# Substitutions in an antibody Fv against a DUF2185 protein

The target is a DUF2185 domain-containing protein from Sphingosinicellaceae.

Target sequence: MTVDVGDFCLVDQCILTDGVKVGFLYREPPEPGEPHGDSGWSIRGEAGDATDAEIDARAIAYVPLAAVLAVDDSWRHLVDSSPGSAFARSPRTWKFEAVDPDAE

Starting Fv, numbered sequentially along each chain: VH: EVQLVESGGGLVQPGGSLRLSCATSGYYIYFSKDHWVRQAPGKGLEWVASIKVDIDRTNYNQRFKGRFTISLDKSKRTAYLQMNSLRAEDTAVYYCASTFIFSFEYWGQGTLVTVSS VL: DIQMTQSPSSLSASVGDRVTITCRASQSISYDSTNLLHWYQQKPGKAPKVLISYSSTLKSGVPSRFSGSGSGTDFTLTISSLQPEDFATYYCQHSFGRPWTFGQGTKVEIK

Every structure and outcome here is a computed prediction, and none rests on a measurement.

## Design 1

The starting Fv is the first reference, the best design so far, on which substitutions are made and judged. Tyrosine goes in place of heavy-chain Phe31, which lies against target Tyr26. Predicted affinity is about the same, and the reference stands. The new ring rests on target Arg44 instead, apparently an even trade.

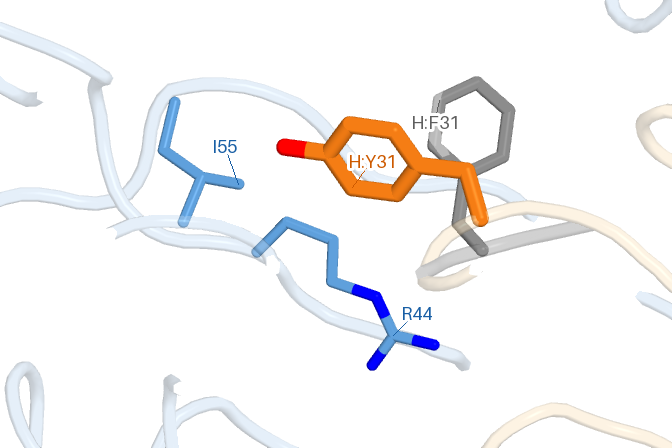
Tyrosine (orange) in place of heavy-chain Phe31 (gray), with target Arg44 and Ile55 (blue) and the old binder overlaid on the new pose. These views use one predicted model apiece and draw its polar contacts as dashes; some don't hold up in repeat predictions, and the text doesn't count them.

## Design 2

This design has tryptophan in place of heavy-chain Ile101, a CDR-H3 residue touching target Tyr26 and Pro101. It is predicted to bind more weakly and is dropped. The tryptophan cannot be placed with confidence, so contacts offer no explanation, though its bulk may be hard to accommodate.

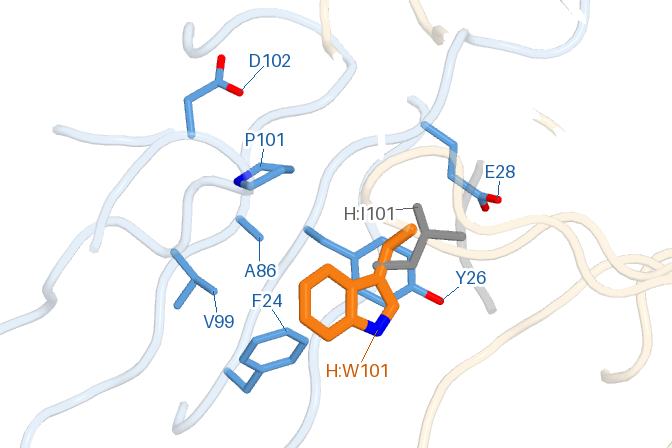
Tryptophan in place of heavy-chain Ile101, with target Phe24, Tyr26 and Pro101.

## Design 3

The heavy chain takes arginine in place of Tyr30, leucine in place of Ile101 and lysine in place of Glu105. Tyr30 touches target Arg44 and Asp56, Ile101 touches target Tyr26 and Pro101, and Glu105 sits near the like charge of target Asp102.

Predicted affinity increases, and this design becomes the reference. Arg30, although near target Arg44, hydrogen-bonds with it through backbone. It also forms a salt bridge with target Asp12 and bonds to the backbone of target Ile55. Leu101 adds target Phe24 to the existing packing, while Lys105 bonds to the backbone of target Asp102. Better charge matching and fuller packing may both help, but no substitution can be credited alone.

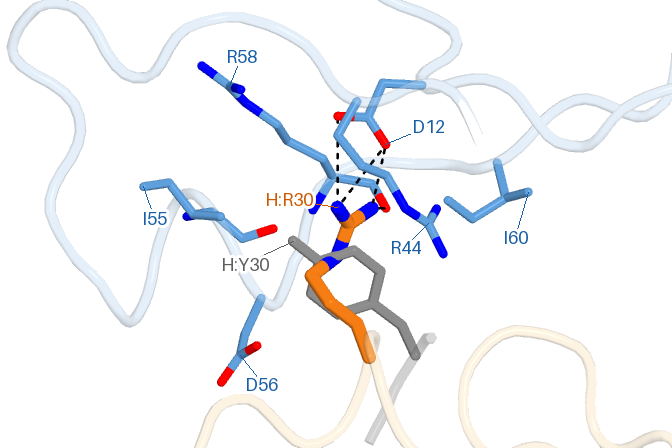
Arginine in place of heavy-chain Tyr30, with target Asp12, Arg44, Ile55 and Asp56.

## Design 4

Glutamine goes in place of heavy-chain Leu101, which nestles against target Phe24, Tyr26 and Pro101. The result is a predicted loss, so leucine stays. Glutamine keeps the latter two contacts but loses Phe24. A polar amide probably suits this cluster of rings less well than a hydrocarbon does.

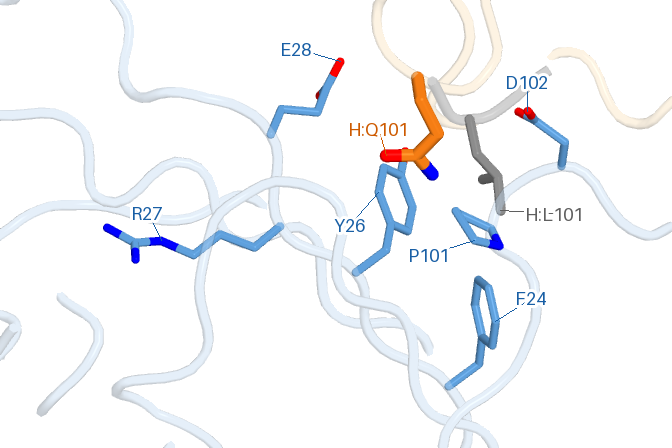
Glutamine in place of heavy-chain Leu101, with target Phe24, Tyr26 and Pro101.

## Design 5

The heavy chain receives tyrosine in place of Phe31 and methionine in place of Lys105. Phe31 now touches target Phe24, Tyr26 and Arg44, and Lys105 bonds to the backbone of target Asp102.

The modelled interaction gets stronger, and both substitutions enter the reference. Tyr31 keeps only the Arg44 contact. Met105 gives up the hydrogen bond but lies along target Asp102, Ala103 and Glu104. That broader packing may matter, since tyrosine alone is neutral in design 1, but the different background leaves the credit uncertain.

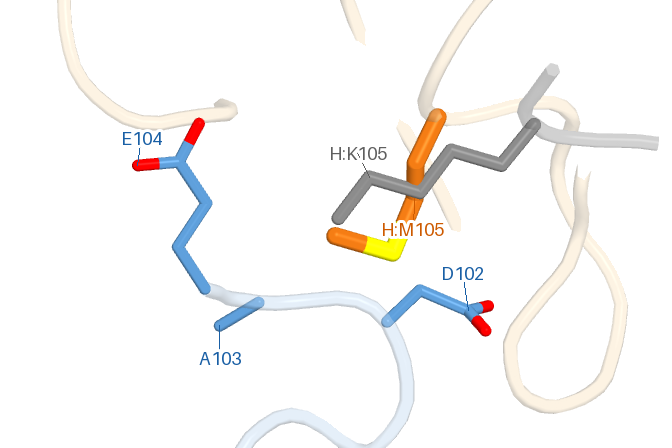
Methionine in place of heavy-chain Lys105, with target Asp102, Ala103 and Glu104.

## Design 6

In CDR-L3, leucine goes in place of light-chain Phe96, which only grazes target Pro29. Predicted affinity holds level, and the reference is unchanged. Leucine makes no lasting target contact, suggesting that this position contributes little directly.

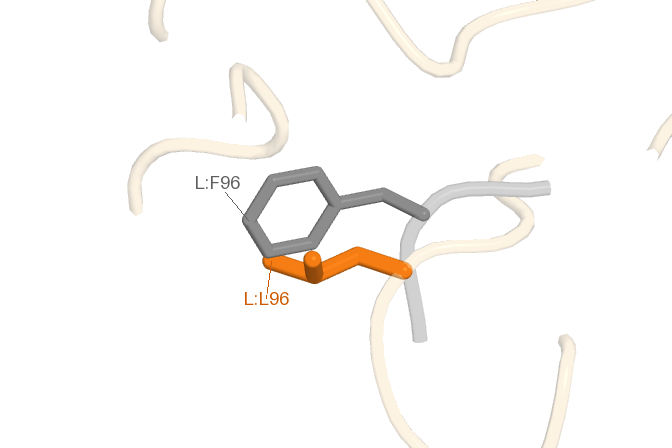
Leucine in place of light-chain Phe96, with no target residue near enough to draw.

## Design 7

This design combines tyrosine in place of heavy-chain Asp54 with arginine in place of light-chain Thr57. Asp54 forms a salt bridge with target Arg44, whereas Thr57 just brushes target Asp100.

Predicted affinity decreases, and neither is kept. The Fv shifts, with Tyr54 against target Ile60 and the new arginine bonded to the backbone of target Gly84. Heavy-chain Tyr28 leaves target Asp52 and Ile55. The broken salt bridge is a plausible cause, though this pair cannot establish it.

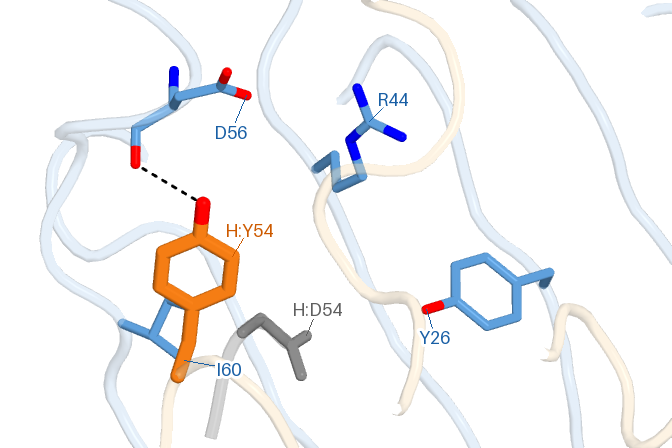
Tyrosine in place of heavy-chain Asp54, with target Tyr26, Arg44, Asp56 and Ile60.

## Design 8

The heavy chain takes histidine in place of Ile29, valine in place of Phe100 and lysine in place of Phe102. Ile29 skims target Asp56, Phe100 touches target Phe24 and Pro101, and Phe102 touches target Glu28, Pro29 and Gly84.

The modelled interaction gets weaker, so the reference stands. In a shifted pose, His29 has no stable partner, Val100 retains only Pro101, and Lys102 pairs with target Asp100. The new salt bridge may not repay the lost aromatic packing, although the histidine could also be costly.

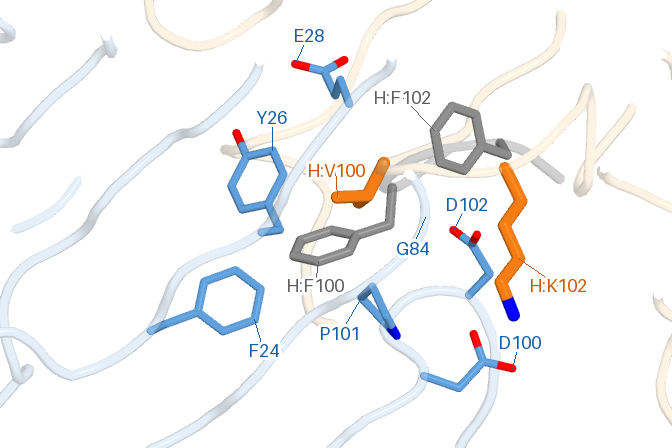
Lysine in place of heavy-chain Phe102 and valine in place of heavy-chain Phe100, with target Phe24, Glu28, Asp100 and Pro101.

## Design 9

Phenylalanine goes in place of light-chain Tyr31, a CDR-L1 residue resting on target Pro29 and Pro83. Predicted binding is essentially unchanged, and tyrosine stays. The new ring meets target Pro30 and Pro83, so these prolines seem to accept an aromatic face with or without a hydroxyl.

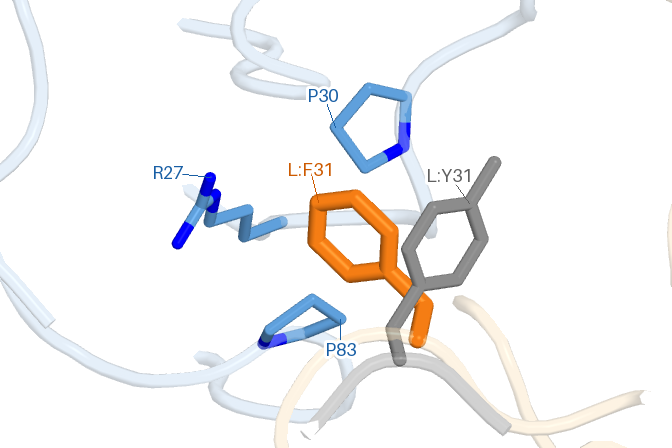
Phenylalanine in place of light-chain Tyr31, with target Pro30 and Pro83 and the old binder overlaid on the new pose.

## Design 10

Here leucine stands in place of heavy-chain Arg30, which pairs with target Asp12 and bonds to the backbone of target Ile55 and Arg58. The design is predicted to bind more weakly and is set aside. Leucine touches only target Asp56. It offers neither charge nor side-chain hydrogen bonds, which probably accounts for the difference.

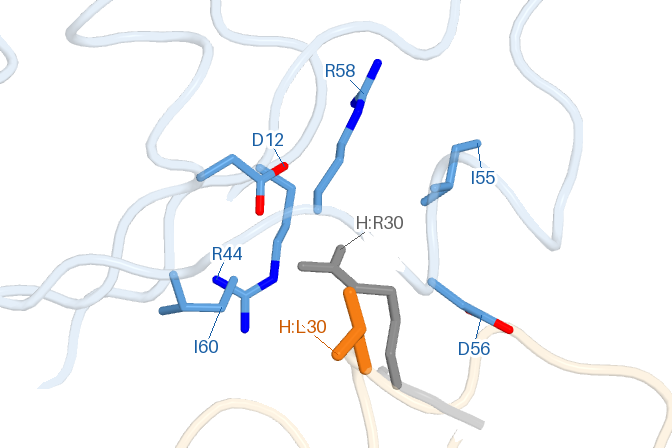
Leucine in place of heavy-chain Arg30, with target Asp12, Ile55, Asp56 and Arg58.

## Design 11

Valine goes in place of heavy-chain Ile29, which scarcely reaches target Asp56. A predicted loss follows, and isoleucine is retained. Valine has no persistent target contact, while heavy-chain Tyr28 loses target Ile55 and heavy-chain Arg57 loses target Glu31. Direct contacts explain little here; Ile29 may help shape CDR-H1.

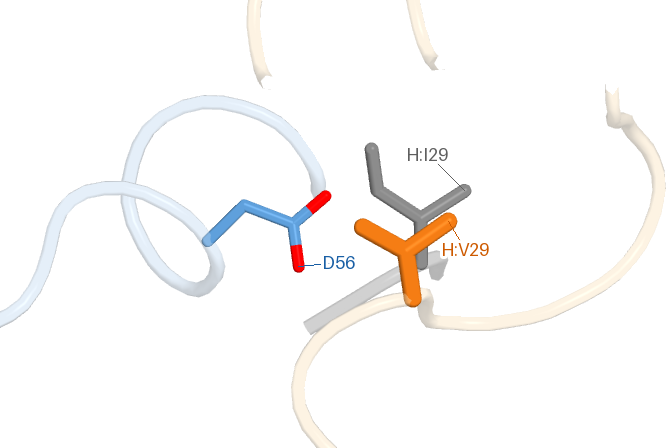
Valine in place of heavy-chain Ile29, with target Asp56.

## Design 12

The heavy chain receives phenylalanine in place of Arg30, the partner of target Asp12, and leucine in place of Phe102, which covers target Glu28, Pro29 and Gly84.

Predicted affinity decreases, and both are discarded. The Fv moves, bringing Phe30 onto target Phe24, Ala86 and Pro101 and leaving Leu102 in marginal contact with target Gly84. The new packing apparently cannot replace what the two original side chains supply.

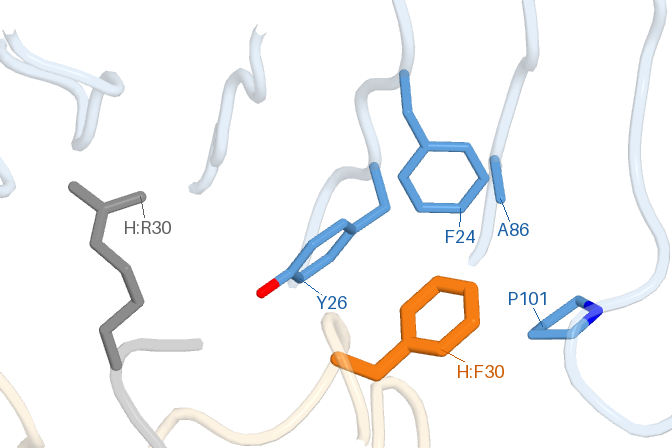
Phenylalanine in place of heavy-chain Arg30, with target Phe24, Ala86 and Pro101 and the old binder overlaid on the new pose.

## Design 13

Tyrosine in place of heavy-chain Asp54, the CDR-H2 partner of target Arg44, now appears alone. The predicted loss is large, and aspartate stays. Tyr54 again lies against target Ile60 without the salt bridge, and heavy-chain Tyr28 again loses target Asp52.

A small acid seems important here, perhaps because it offsets the positive charges of heavy-chain Arg30 and Lys52 near target Arg44. The milder loss in design 7 hints that its light-chain arginine partly compensates.

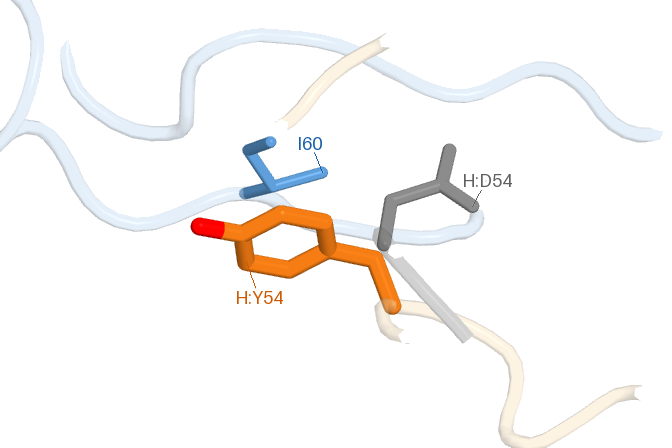
Tyrosine in place of heavy-chain Asp54, with target Ile60 and the old binder overlaid on the new pose.

## Design 14

The heavy chain takes proline in place of Tyr31, which touches target Arg44, and aspartate in place of Ile55, which touches target Leu10. The modelled interaction weakens, and neither is carried forward.

The pose changes, and Pro31 makes no consistent contact while Asp55 remains against Leu10. Proline may distort its loop, and a charge is poorly matched to leucine, but the two effects cannot be separated.

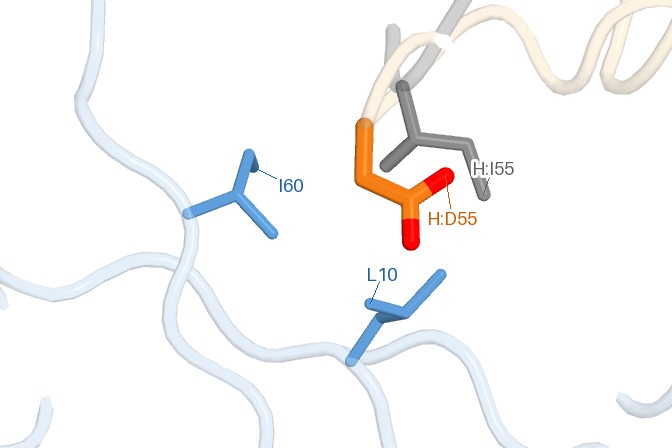
Aspartate in place of heavy-chain Ile55, with target Leu10 and Ile60.

## Design 15

In CDR-H1, arginine goes in place of heavy-chain Lys33, which forms a salt bridge with target Glu28. This design is predicted to bind more tightly and becomes the reference. Arg33 pairs with both target Glu28 and Glu31, probably because its broad guanidinium group can span neighboring carboxylates more easily than lysine's amine. Elsewhere, light-chain Ser60 gains a backbone hydrogen bond with target Asp102.

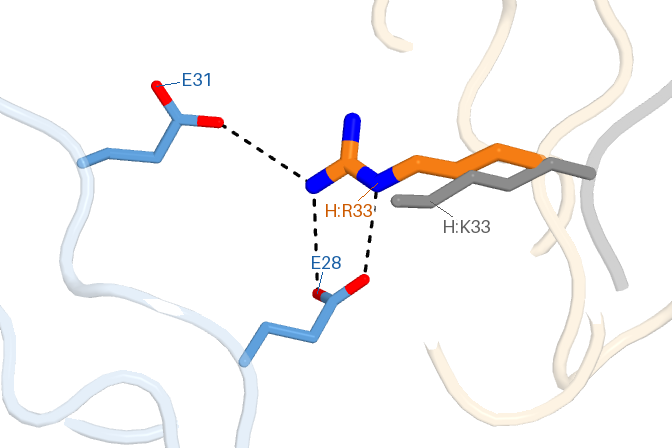
Arginine in place of heavy-chain Lys33, with target Glu28 and Glu31.

## Design 16

Glutamate goes in place of light-chain Asp32, which lies against target Met1. There is no appreciable change in predicted affinity, and the reference stands. The longer acid touches the same methionine, so its extra reach appears to bring no advantage.

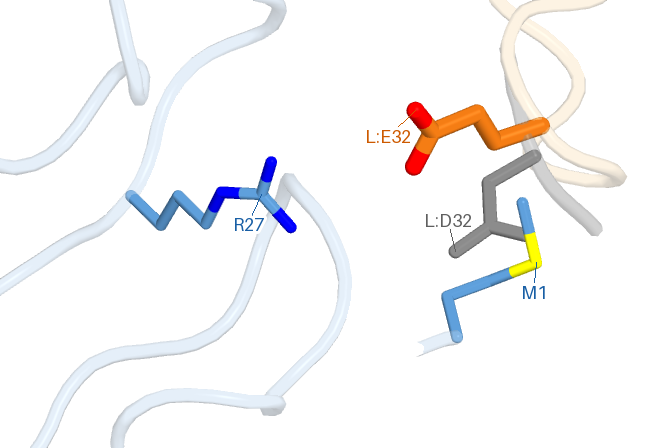
Glutamate in place of light-chain Asp32, with target Met1 and Arg27.

## Design 17

The heavy chain receives arginine in place of Lys52, valine in place of Leu101 and aspartate in place of Phe104. Lys52 pairs with target Glu28, Leu101 touches target Phe24 and Tyr26, and Phe104 rests on target Asp102.

Together they give a predicted loss and are dropped. In an altered pose, Arg52 keeps the salt bridge and adds a hydrogen bond to target Ser42, but Val101 loses Phe24 and Asp104 finds no stable partner. Reduced packing, and possibly repulsion from target Asp102, may outweigh the added bond.

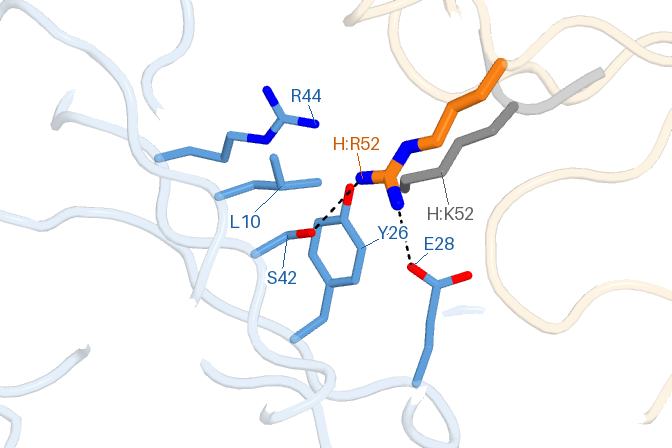
Arginine in place of heavy-chain Lys52, with target Glu28, Ser42 and Arg44.

## Design 18

This design has glycine in place of heavy-chain Phe102, lysine in place of heavy-chain Met105 and glutamine in place of light-chain Lys59. Phe102 touches target Glu28 and Pro29, Met105 has no lasting contact in this reference, and Lys59 forms a salt bridge with target Asp102.

Predicted affinity decreases, leaving the reference unchanged. Gly102 hardly reaches Pro29, Lys105 bonds to the backbone of target Pro101, and Gln59 holds Asp102 by only a hydrogen bond. The missing ring and the missing charge pair are both plausible causes.

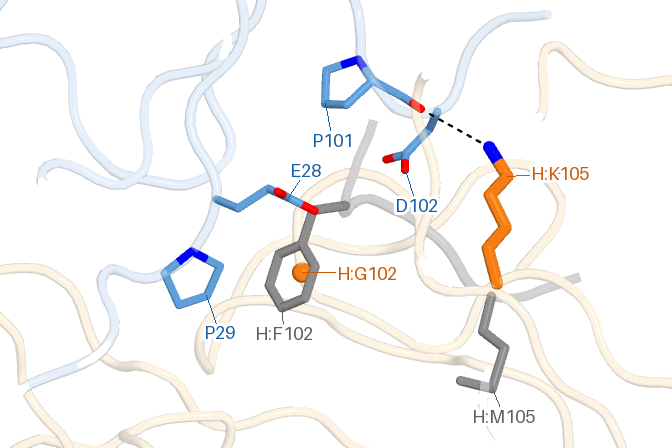
Lysine in place of heavy-chain Met105 and glycine in place of heavy-chain Phe102, with target Glu28, Pro29, Pro101 and Asp102.

## What the predictions favor

Design 15 is the best overall, with a large predicted gain over the start. It carries heavy-chain Arg30, Tyr31, Arg33, Leu101 and Met105, and its light chain is unchanged.

Final sequence: VH: EVQLVESGGGLVQPGGSLRLSCATSGYYIRYSRDHWVRQAPGKGLEWVASIKVDIDRTNYNQRFKGRFTISLDKSKRTAYLQMNSLRAEDTAVYYCASTFLFSFMYWGQGTLVTVSS VL: DIQMTQSPSSLSASVGDRVTITCRASQSISYDSTNLLHWYQQKPGKAPKVLISYSSTLKSGVPSRFSGSGSGTDFTLTISSLQPEDFATYYCQHSFGRPWTFGQGTKVEIK

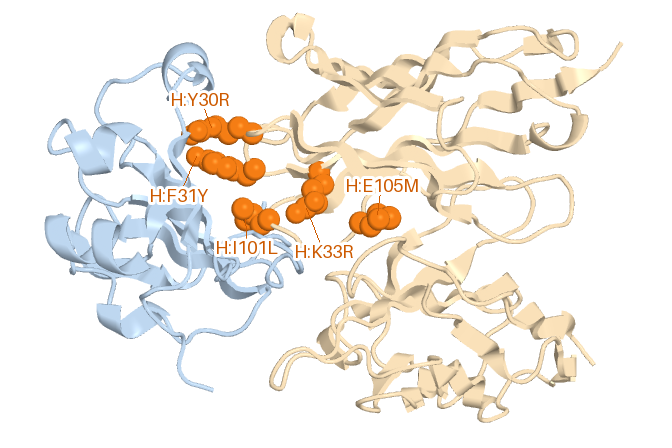
The final complex, with the target pale blue, the binder pale orange and side chains that differ from the start as orange spheres.

The predictions favor charges matched to particular partners. On the heavy chain, that means arginine at 30 for target Asp12 and nearby backbone, arginine at 33 for target Glu28 and Glu31, and aspartate at 54 for target Arg44. Heavy-chain Lys52 and Arg57 and light-chain Lys59 and Arg98 meet target acids too, although their individual worth is untested.

They also favor close nonpolar packing in heavy-chain CDR-H3: leucine at 101 against target Phe24 and Tyr26 and, judging only from combined substitutions, phenylalanine at 100, 102 and 104. Heavy-chain position 105 appears better without an acid near target Asp102. Light-chain positions 31, 32 and 96 tolerate conservative changes without benefit.

The models disfavor hydrophobic replacements for heavy-chain Arg30 or Asp54, a very bulky or polar residue at heavy-chain 101, and shortening heavy-chain Ile29. New contacts bought by giving up these side chains, or by shifting the pose, do not improve predicted affinity here.